The target is a putative quinol monooxygenase from Uliginosibacterium paludis, represented by a sequence that may cover only one domain of the protein. Its site combines a helical surface, neighbouring strands and a short loop, with hydrophobic and charged side chains interspersed. The binder is a nanobody, numbered sequentially rather than by an antibody convention. None of these designs has been made or assayed, so all structures and binding outcomes are computed.

Target sequence: MRPERELSSGGVPRRSQLPHCRLLQSKRNGNVMEAIHLLVLIETQPGKRAIQIEAFEALRPLVLAEPGCIQYELFSDDEDENRFILVEKWASREALVAHGKTAHMVAAVARNPGFRAKPASVIRMSPVGN

Starting nanobody: QVQLVESGGGSVQAGGSLRLSCVASGDTVDLNTMGWFRQAPGKEREGVAALHKVVGVTYYADSVKGRFTVSLDNAKNTVYLQMNSLKPEDTALYYCAANDFPDYLSLSRSWYDYWGQGTQVTVSA

Structure prediction before any mutation:
């Protein structure tokens, strides 16, 4: 239960090019770090849908360039034009901690109340069948 | 390692006030989101209020908006919950919670990694 994944994220070569693949992941500090998966539920104020989309489009390239960002994608809820789902995947807890300290994320947190109806709801997820 | 210790709970008549405190200790430099949760008997733990330590943005559950105020004393690493106009339905065990990766201000309990032991608030009619 302690997988270590190399080269599978952010622009690195695919592991399939190497005969040596998935290695044991154990670390002495205890918490074996698997990827962190987040589902983020976002609701905008009425009439502010476009602002959420513009903010995301400006932010995404910066977030994808961060060490350990594997996935950062925004989806519209087909049943409610003011609701969005942000899907995130991070290589480690440390990557997610560093993400929260970036200047672009601090700025985003400060701006969000201007167009969001409420703070995001965040669900941590685990892959099924691993 | 982070420890959170709540205090200030007790018994009060409806309409009264209480101020809860949560002192954070340990590796607190990286804590950026702090929140208050509560759990009444037979109910699920629910978010009450949250504060982003760096930006200062706050959020409140609708059930407490206008009555409760969350605040921070950085010098003491202490977050407070001022509870005014208390009602019997505010009776619960109140928990302090924190996280060190706070790109979101959330009332979702699954967002928080660090939790205190809770302090009991009892509001009698």
């Amino acid at each position: 239960m302690r997988p270590e994944r190399e080269l599978s994220s952010g622009g690195v070569p695919r592991r399939s090019q190497l005969p040596h693949c998935r290695l044991l992941q154990s670390k002495r500090n205890g918490n074996v770090m698997e990827a962190i998966h987040l589902l983020v539920l976002i609701e905008t104020q009425p009439g502010k849908r476009a602002i959420q989309i513009e903010a995301f489009e400006a932010l995404r390239p910066l977030v994808l360039a961060e060490p350990g960002c594997i996935q950062y994608e925004l989806f519209s809820d087909d049943e409610d034009e003011n609701r969005f789902i942000l899907v995130e995947k991070w290589a480690s807890r440390e990557a997610l901690v560093a993400h929260g300290k970036t200047a672009h994320m601090v700025a985003a947190v400060a701006r969000n109340p201007g167009f969001r109806a409420k703070p995001a709801s965040v669900i941590r997820m685990s892959p099924v069948g691993n | 390692q982070v420890q959170l210790v709540e205090s200030g709970g007790g018994s009060v008549q409806a309409g009264g006030s209480l101020r809860l405190s949560c002192v954070a200790s340990g590796d607190t430099v990286d804590l950026n989101t702090m929140g208050w949760f509560r759990q009444a008997p037979g109910k699920e733990r629910e978010g009450v209020a949250a504060l982003h330590k760096v930006v200062g943005v706050t959020y409140y559950a609708d059930s407490v908006k206008g009555r409760f105020t969350v605040s921070l004393d950085n010098a003491k690493n202490t977050v407070y919950l001022q509870m005014n106009s208390l009602k019997p339905e505010d009776t619960a065990l109140y928990y302090c919670a924190a996280n060190d990766f706070p790109d979101y201000l959330s009332l979702s309990r699954s967002w928080y990694d660090y939790w205190g032991q809770g302090t009991q608030v009892t509001v009698s009619a």

The starting design, which serves as the first lead, binds mainly through CDR3 in the model. Its Phe101 lies against the target's Arg93, Leu96, Val97 and Arg124, Tyr104 hydrogen-bonds to target Glu88, and Asp100 and Asp113 pair with the arginines. CDR2 covers target Val109, Ala110, Lys118 and Pro119, while Asp30 in CDR1 forms a salt bridge with target Lys101.

With Trp111→Val in CDR3, predicted binding is improved. The indole rests on target Leu38 and Val122, whereas valine reaches only Val122, and binder Phe101 also loses contact with target Arg93 and Val97. These losses do not explain the gain. The variant becomes the current lead.

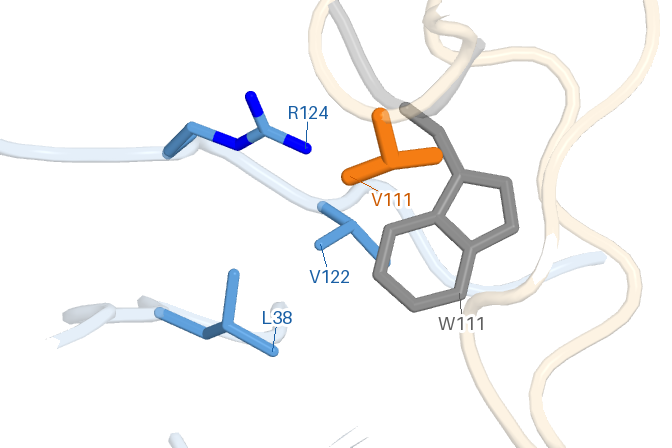
Trp111→Val beside target Leu38, Val122 and Arg124, with the old side chain gray, the new one orange and target residues blue. These views use one predicted model apiece and draw its polar contacts as dashes; the text follows the consensus of the predictions, so the two can differ.

The CDR3 variant Phe101→Ser + Ser106→Ala + Asp113→Thr is far less likely to bind, by the model, and has no reliable pose. It removes the ring lying on target Leu38, Leu96 and Arg124, and the carboxylate bridging Arg93 and Arg124. Either loss could be serious, whereas binder Ser106 only grazes the target. The lead is retained.

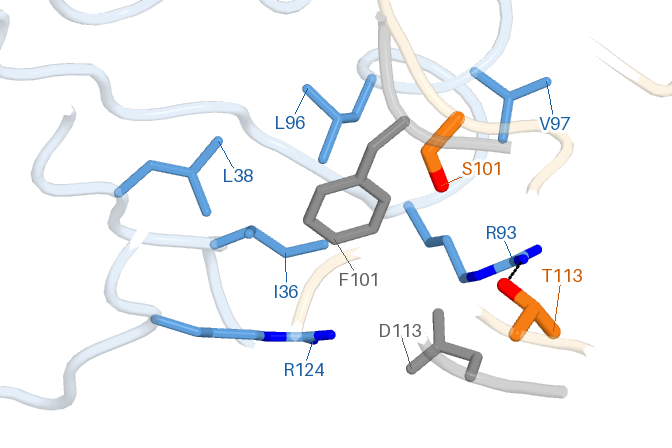
Phe101→Ser and Asp113→Thr near target Arg93, Leu96 and Arg124.

Predicted binding is weaker for Asp30→Glu + Val57→Trp + Tyr59→Phe, spanning CDR1 and CDR2, and the variant is dropped. Glutamate keeps the salt bridge to target Lys101 but not the surrounding packing. Tryptophan gains target Pro113, Lys118 and Pro119, while binder residue 59 leaves Pro119, and His52 and Val55 lose helix contacts. The indole may displace its neighbours.

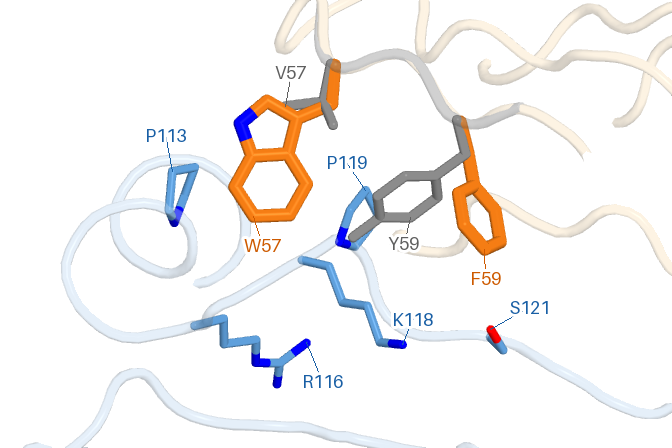
Val57→Trp and Tyr59→Phe near target Pro113, Lys118 and Pro119, with the old binder superimposed on the new pose.

Val29→Glu + Val55→Gln + Ser110→Asp, one substitution in each CDR, is predicted to be damaging and is not kept. No dependable pose emerges. Binder Val29 is peripheral, but glutamine replaces a nonpolar contact with target Val109 and Ala110, and aspartate removes a hydroxyl suited to bonding with the target's Val122 backbone.

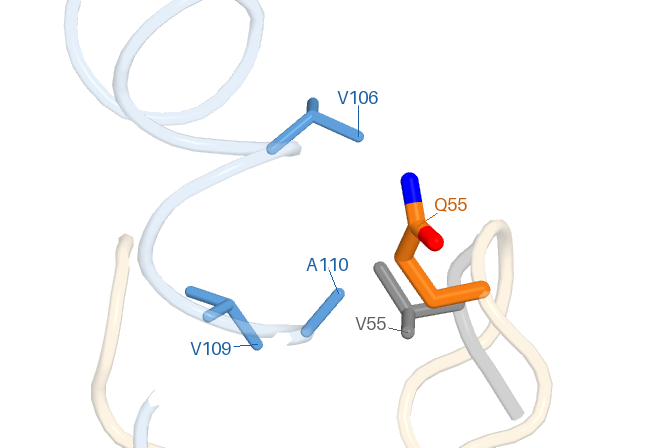
Val55→Gln beside target Val106, Val109 and Ala110.

Tyr59→Phe + Ser108→Glu + Tyr114→Leu reduces predicted binding, so the lead stands. In CDR2, phenylalanine preserves the contact with target Pro119. In CDR3, leucine gives up only a glancing approach to target Arg93, but glutamate forfeits the serine's hydrogen bond to the Val122 backbone, plausibly the greater cost.

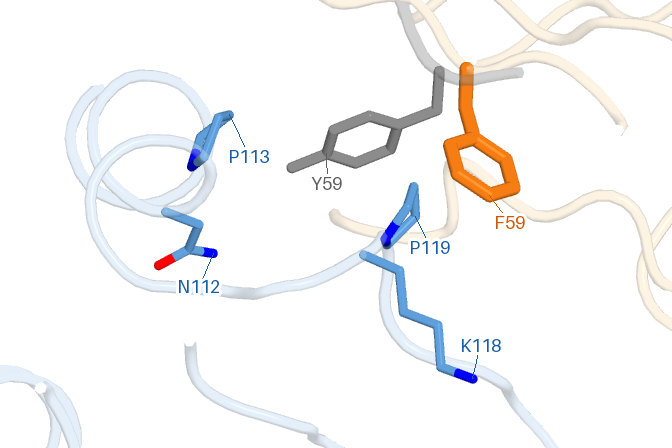
Tyr59→Phe near target Pro113, Lys118 and Pro119.

Tyr104→His in CDR3 leaves predicted binding essentially unchanged and is not adopted. Histidine retains target Val40 and the hydrogen bond to Glu88, exchanges Val122 for Ala120, and adds a bond to Arg116. Either polar ring appears to suit this partly hydrophobic, partly acidic surface.

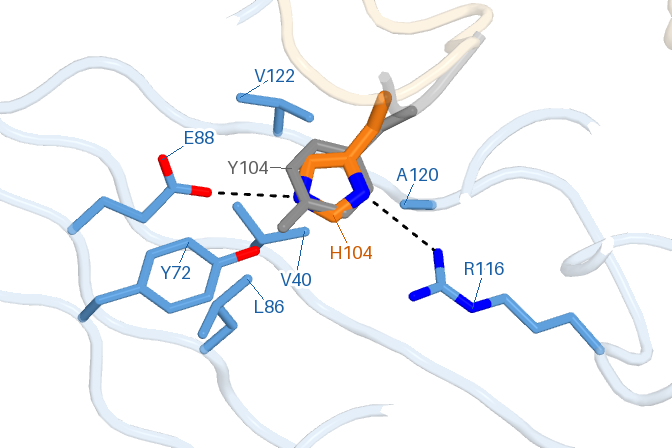
Tyr104→His among target Val40, Glu88, Arg116 and Val122.

Ser110→Leu in CDR3 is predicted to destabilize the complex and is discarded. Leucine cannot replace the hydroxyl's bond to the target's Val122 backbone and finds no lasting contact. Binder Tyr104 also loses target Val40 and Glu88, suggesting that the serine helps position the wider loop.

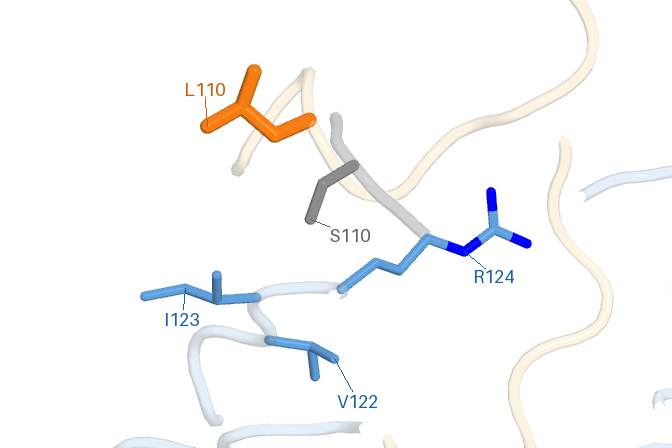
Ser110→Leu beside target Val122, Ile123 and Arg124.

For Pro102→Ser + Asp103→Leu + Ser108→Phe, all in CDR3, predicted binding is reduced, and the lead is kept. The proline's packing against target Leu96, His99 and Gly100 disappears, although leucine adds Gly100 to an existing contact with Met105. Phenylalanine lies on target Ser121 but again sacrifices the bond to the Val122 backbone.

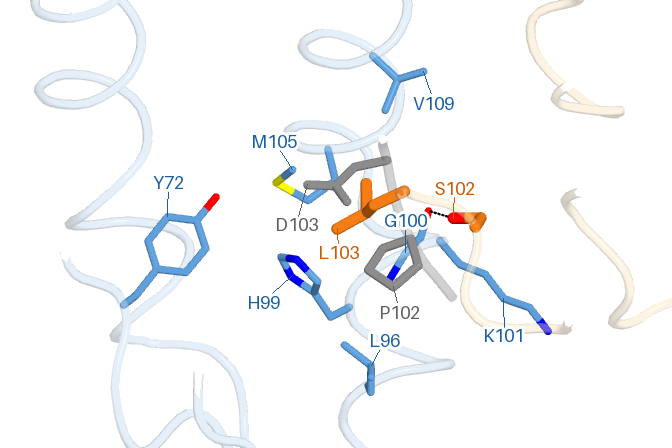
Pro102→Ser and Asp103→Leu near target Leu96, His99, Gly100 and Met105.

Val29→Phe + Pro102→Ser + Ser106→Thr is predicted to be tolerated, without displacing the lead. The CDR1 residue remains marginal. In CDR3 the proline contacts are lost, but threonine bonds to the backbone of target Ala120 and packs on Val122, and binder Asp103 gains a bond to target His99. Gains and losses may cancel.

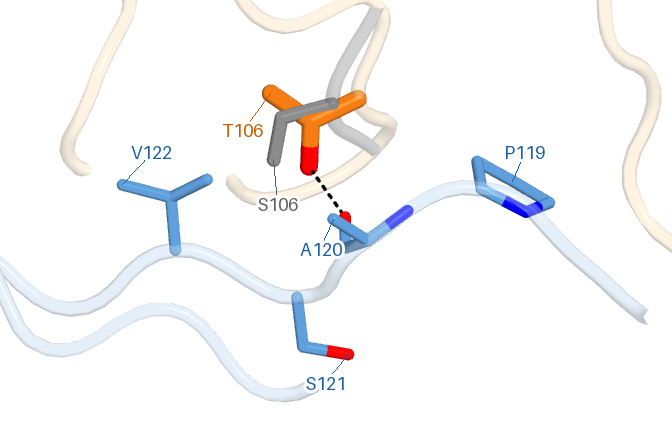
Ser106→Thr beside target Ala120, Ser121 and Val122.

Asp103→Ser + Tyr104→His + Ser106→Thr in CDR3 makes predicted binding much stronger and becomes the current lead. Serine keeps target Met105 and bonds to His99, histidine preserves the tyrosine's contacts, and threonine again engages Ala120 and Val122. Removing an aspartate that lies near target Glu88 in the starting design may also relieve repulsion. Since histidine was neutral alone, the benefit presumably involves the other substitutions or their combination.

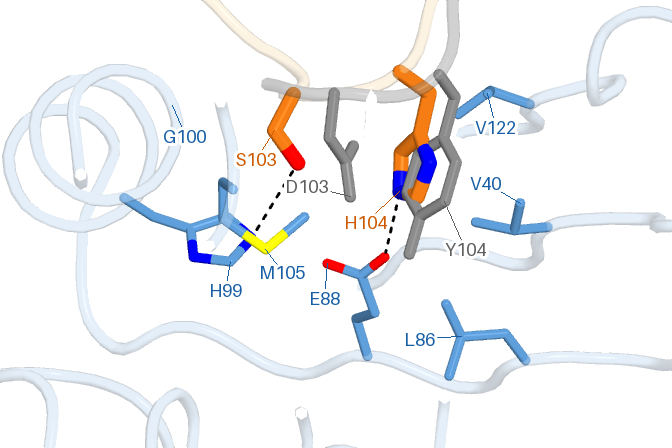
Asp103→Ser and Tyr104→His near target Val40, Glu88, His99 and Met105.

Tyr59→Phe + Phe101→Asn + Ser108→Tyr is predicted to be severely damaging and is rejected, with no credible pose. The CDR2 change is conservative, but CDR3 loses both the ring against target Arg93, Leu96 and Arg124 and the small hydroxyl side chain bonded to the Val122 backbone. Their contributions cannot be separated.

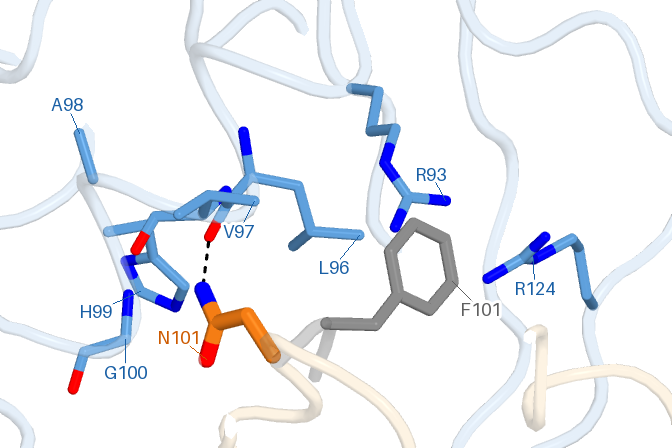
Phe101→Asn near target Arg93, Leu96, Val97 and Arg124.

Val57→Leu + Asn99→Ser + His104→Tyr weakens predicted binding and is set aside. Leucine in CDR2 adds target Val109, the restored CDR3 tyrosine adds Leu38, and neither residue at binder position 99 makes steady contact. Binder Val55 and Thr106 lose packing on target Val106 and Val122, respectively, but with gains elsewhere the contacts offer no clear explanation.

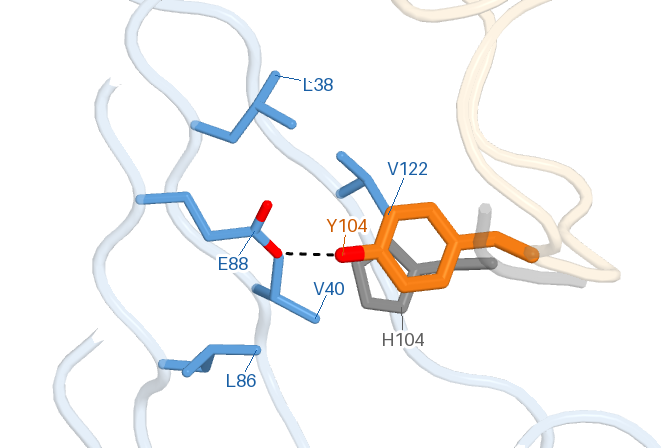
His104→Tyr among target Leu38, Val40, Glu88 and Val122.

Val54→Ala + Pro102→Ser + Val111→Tyr is far more likely to bind, by the model, and is the new lead. Alanine gives up a marginal CDR2 contact. In CDR3, serine replaces a proline that no longer engages the target and bonds to the backbone of target Gly100, while tyrosine keeps Val122. Binder Asn99 and the Ser110 backbone gain bonds to target Arg93 and Arg124, respectively. Serine at 102 made no such contact in earlier variants, so its role appears to depend on context.

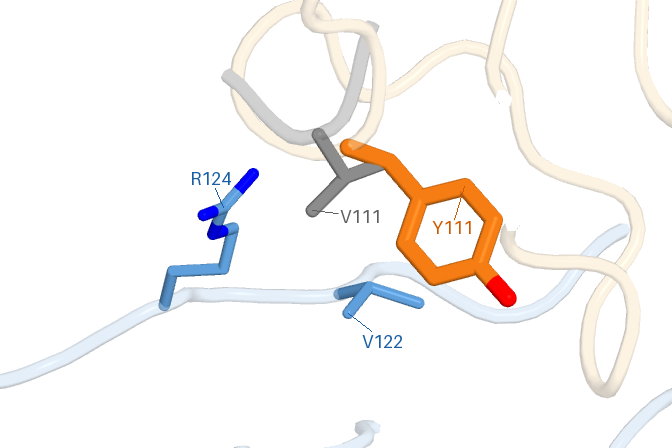
Val111→Tyr beside target Val122 and Arg124.

Predicted binding is sharply reduced by Asp30→Pro + Thr106→Asn + Tyr111→Lys, which yields no trustworthy pose and is abandoned. CDR1 loses its salt bridge to target Lys101, and CDR3 loses two side chains that cover Val122, one also bonded to Ala120. The new lysine might additionally be repelled by target Arg124.

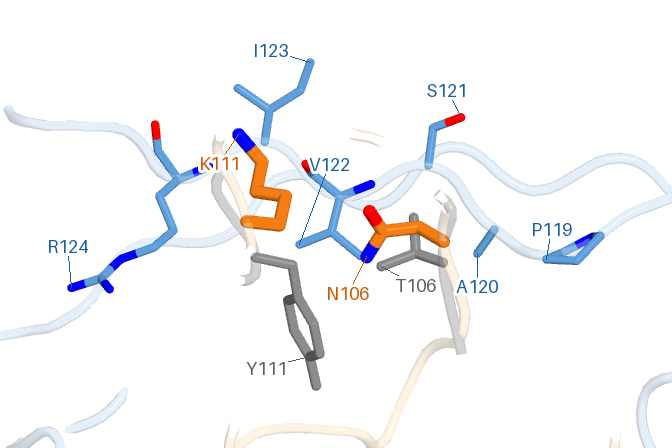
Thr106→Asn and Tyr111→Lys near target Ala120, Val122 and Arg124.

Asn99→Glu in CDR3 is predicted to destabilize the complex greatly, and the lead remains. The amide's hydrogen bond to target Arg93 is lost, and no salt bridge replaces it. Binder Asp100 leaves target Val97, and Ser102 loses its bond to Gly100. With two aspartates already serving the arginines, a further acid may distort the loop.

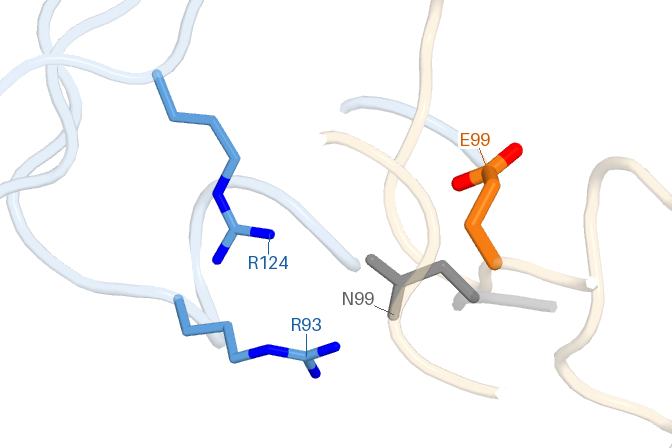
Asn99→Glu near target Arg93 and Arg124.

With Val55→Tyr + Thr106→Trp + Ser108→Ala, predicted binding is far weaker, and the variant is not retained. Its pose is uncertain. Large rings may not fit where the CDR2 valine meets target Val106, Val109 and Ala110, or where the CDR3 threonine meets Ala120 and Val122. Both hydroxyls bonded to the target backbone from these positions are also removed.

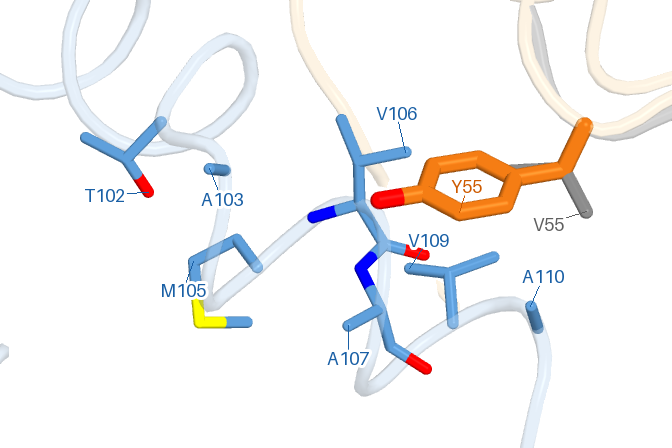
Val55→Tyr near target Val106, Val109 and Ala110, with the variant superimposed on the earlier design's pose.

Phe101→Trp in CDR3 is predicted to be highly damaging and is rejected. The indole keeps all the phenylalanine's partners and adds target Leu38, yet binder Asn99 and Ser102 lose their hydrogen bonds and Asp100 leaves target Val97. The larger ring probably shifts the adjoining residues, at a cost that new contacts do not repay.

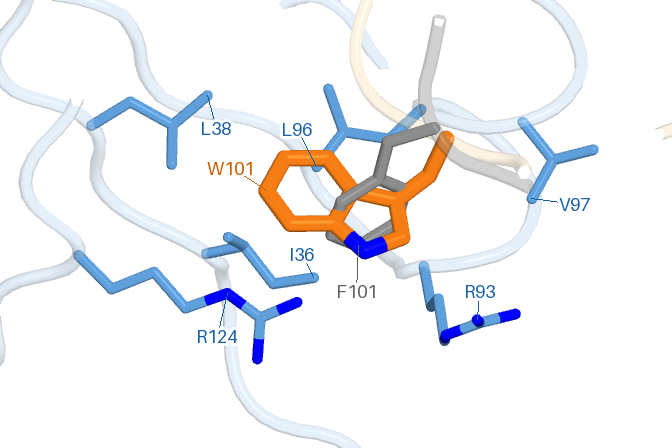
Phe101→Trp among target Leu38, Arg93, Leu96, Val97 and Arg124.

Gly56→Arg + Val57→Leu + Leu105→Phe is predicted to be advantageous and is carried forward. In CDR2, arginine makes no persistent contact, while leucine settles on target Pro113, which valine only brushes. In CDR3, phenylalanine turns a slight approach into packing on target Pro119 and a backbone-to-backbone hydrogen bond with Ala120. Ring packing against proline is a plausible benefit, though it is not isolated here.

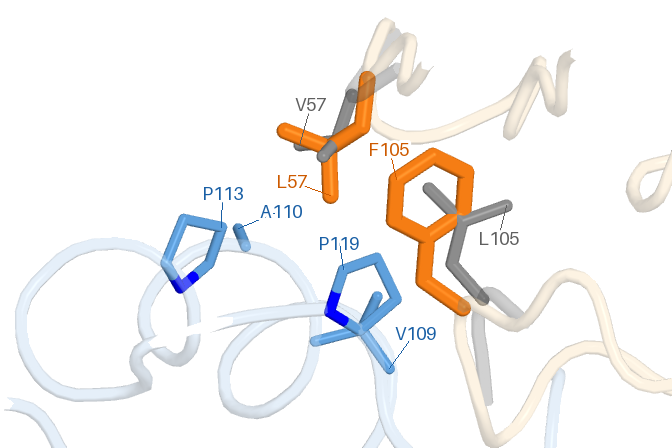
Leu105→Phe and Val57→Leu near target Pro113, Pro119 and Ala120.

This variant is the best design overall, with a confidently modelled interface and much stronger predicted binding than the starting nanobody. It carries Val54→Ala + Gly56→Arg + Val57→Leu + Pro102→Ser + Asp103→Ser + Tyr104→His + Leu105→Phe + Ser106→Thr + Trp111→Tyr.

Final nanobody: QVQLVESGGGSVQAGGSLRLSCVASGDTVDLNTMGWFRQAPGKEREGVAALHKAVRLTYYADSVKGRFTVSLDNAKNTVYLQMNSLKPEDTALYYCAANDFSSHFTLSRSYYDYWGQGTQVTVSA

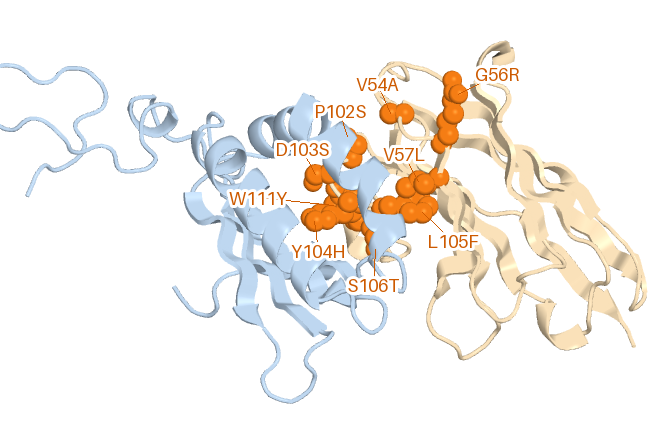
The whole final complex, with the target pale blue, the binder pale orange and side chains that differ from the start as orange spheres.

The predictions favor an interface carried by CDR3. At the target's helix and arginines, they favor phenylalanine at binder position 101, a neutral amide at 99, aspartates at 100 and 113, and serines at 102 and 103. Position 104 suits a polar ring that can bond to target Glu88. Along target residues 119 to 124, the preferred pattern is phenylalanine at binder position 105, small hydroxyl side chains at 106, 108 and 110 to bond with the backbone, and an uncharged residue at 111 to cover Val122. Binder Val55, Leu57 and Tyr59 supply hydrophobic support, and Asp30 pairs with target Lys101.

Single substitutions argue most directly against tryptophan at binder position 101, glutamate at 99 and leucine at 110. Combined substitutions also caution against small polar residues at 101, loss of the hydroxyls at 106 and 108, and large rings at 55 and 57. Added bulk is predicted to be a poor exchange when it costs the hydrogen bonds that hold CDR3 against the target.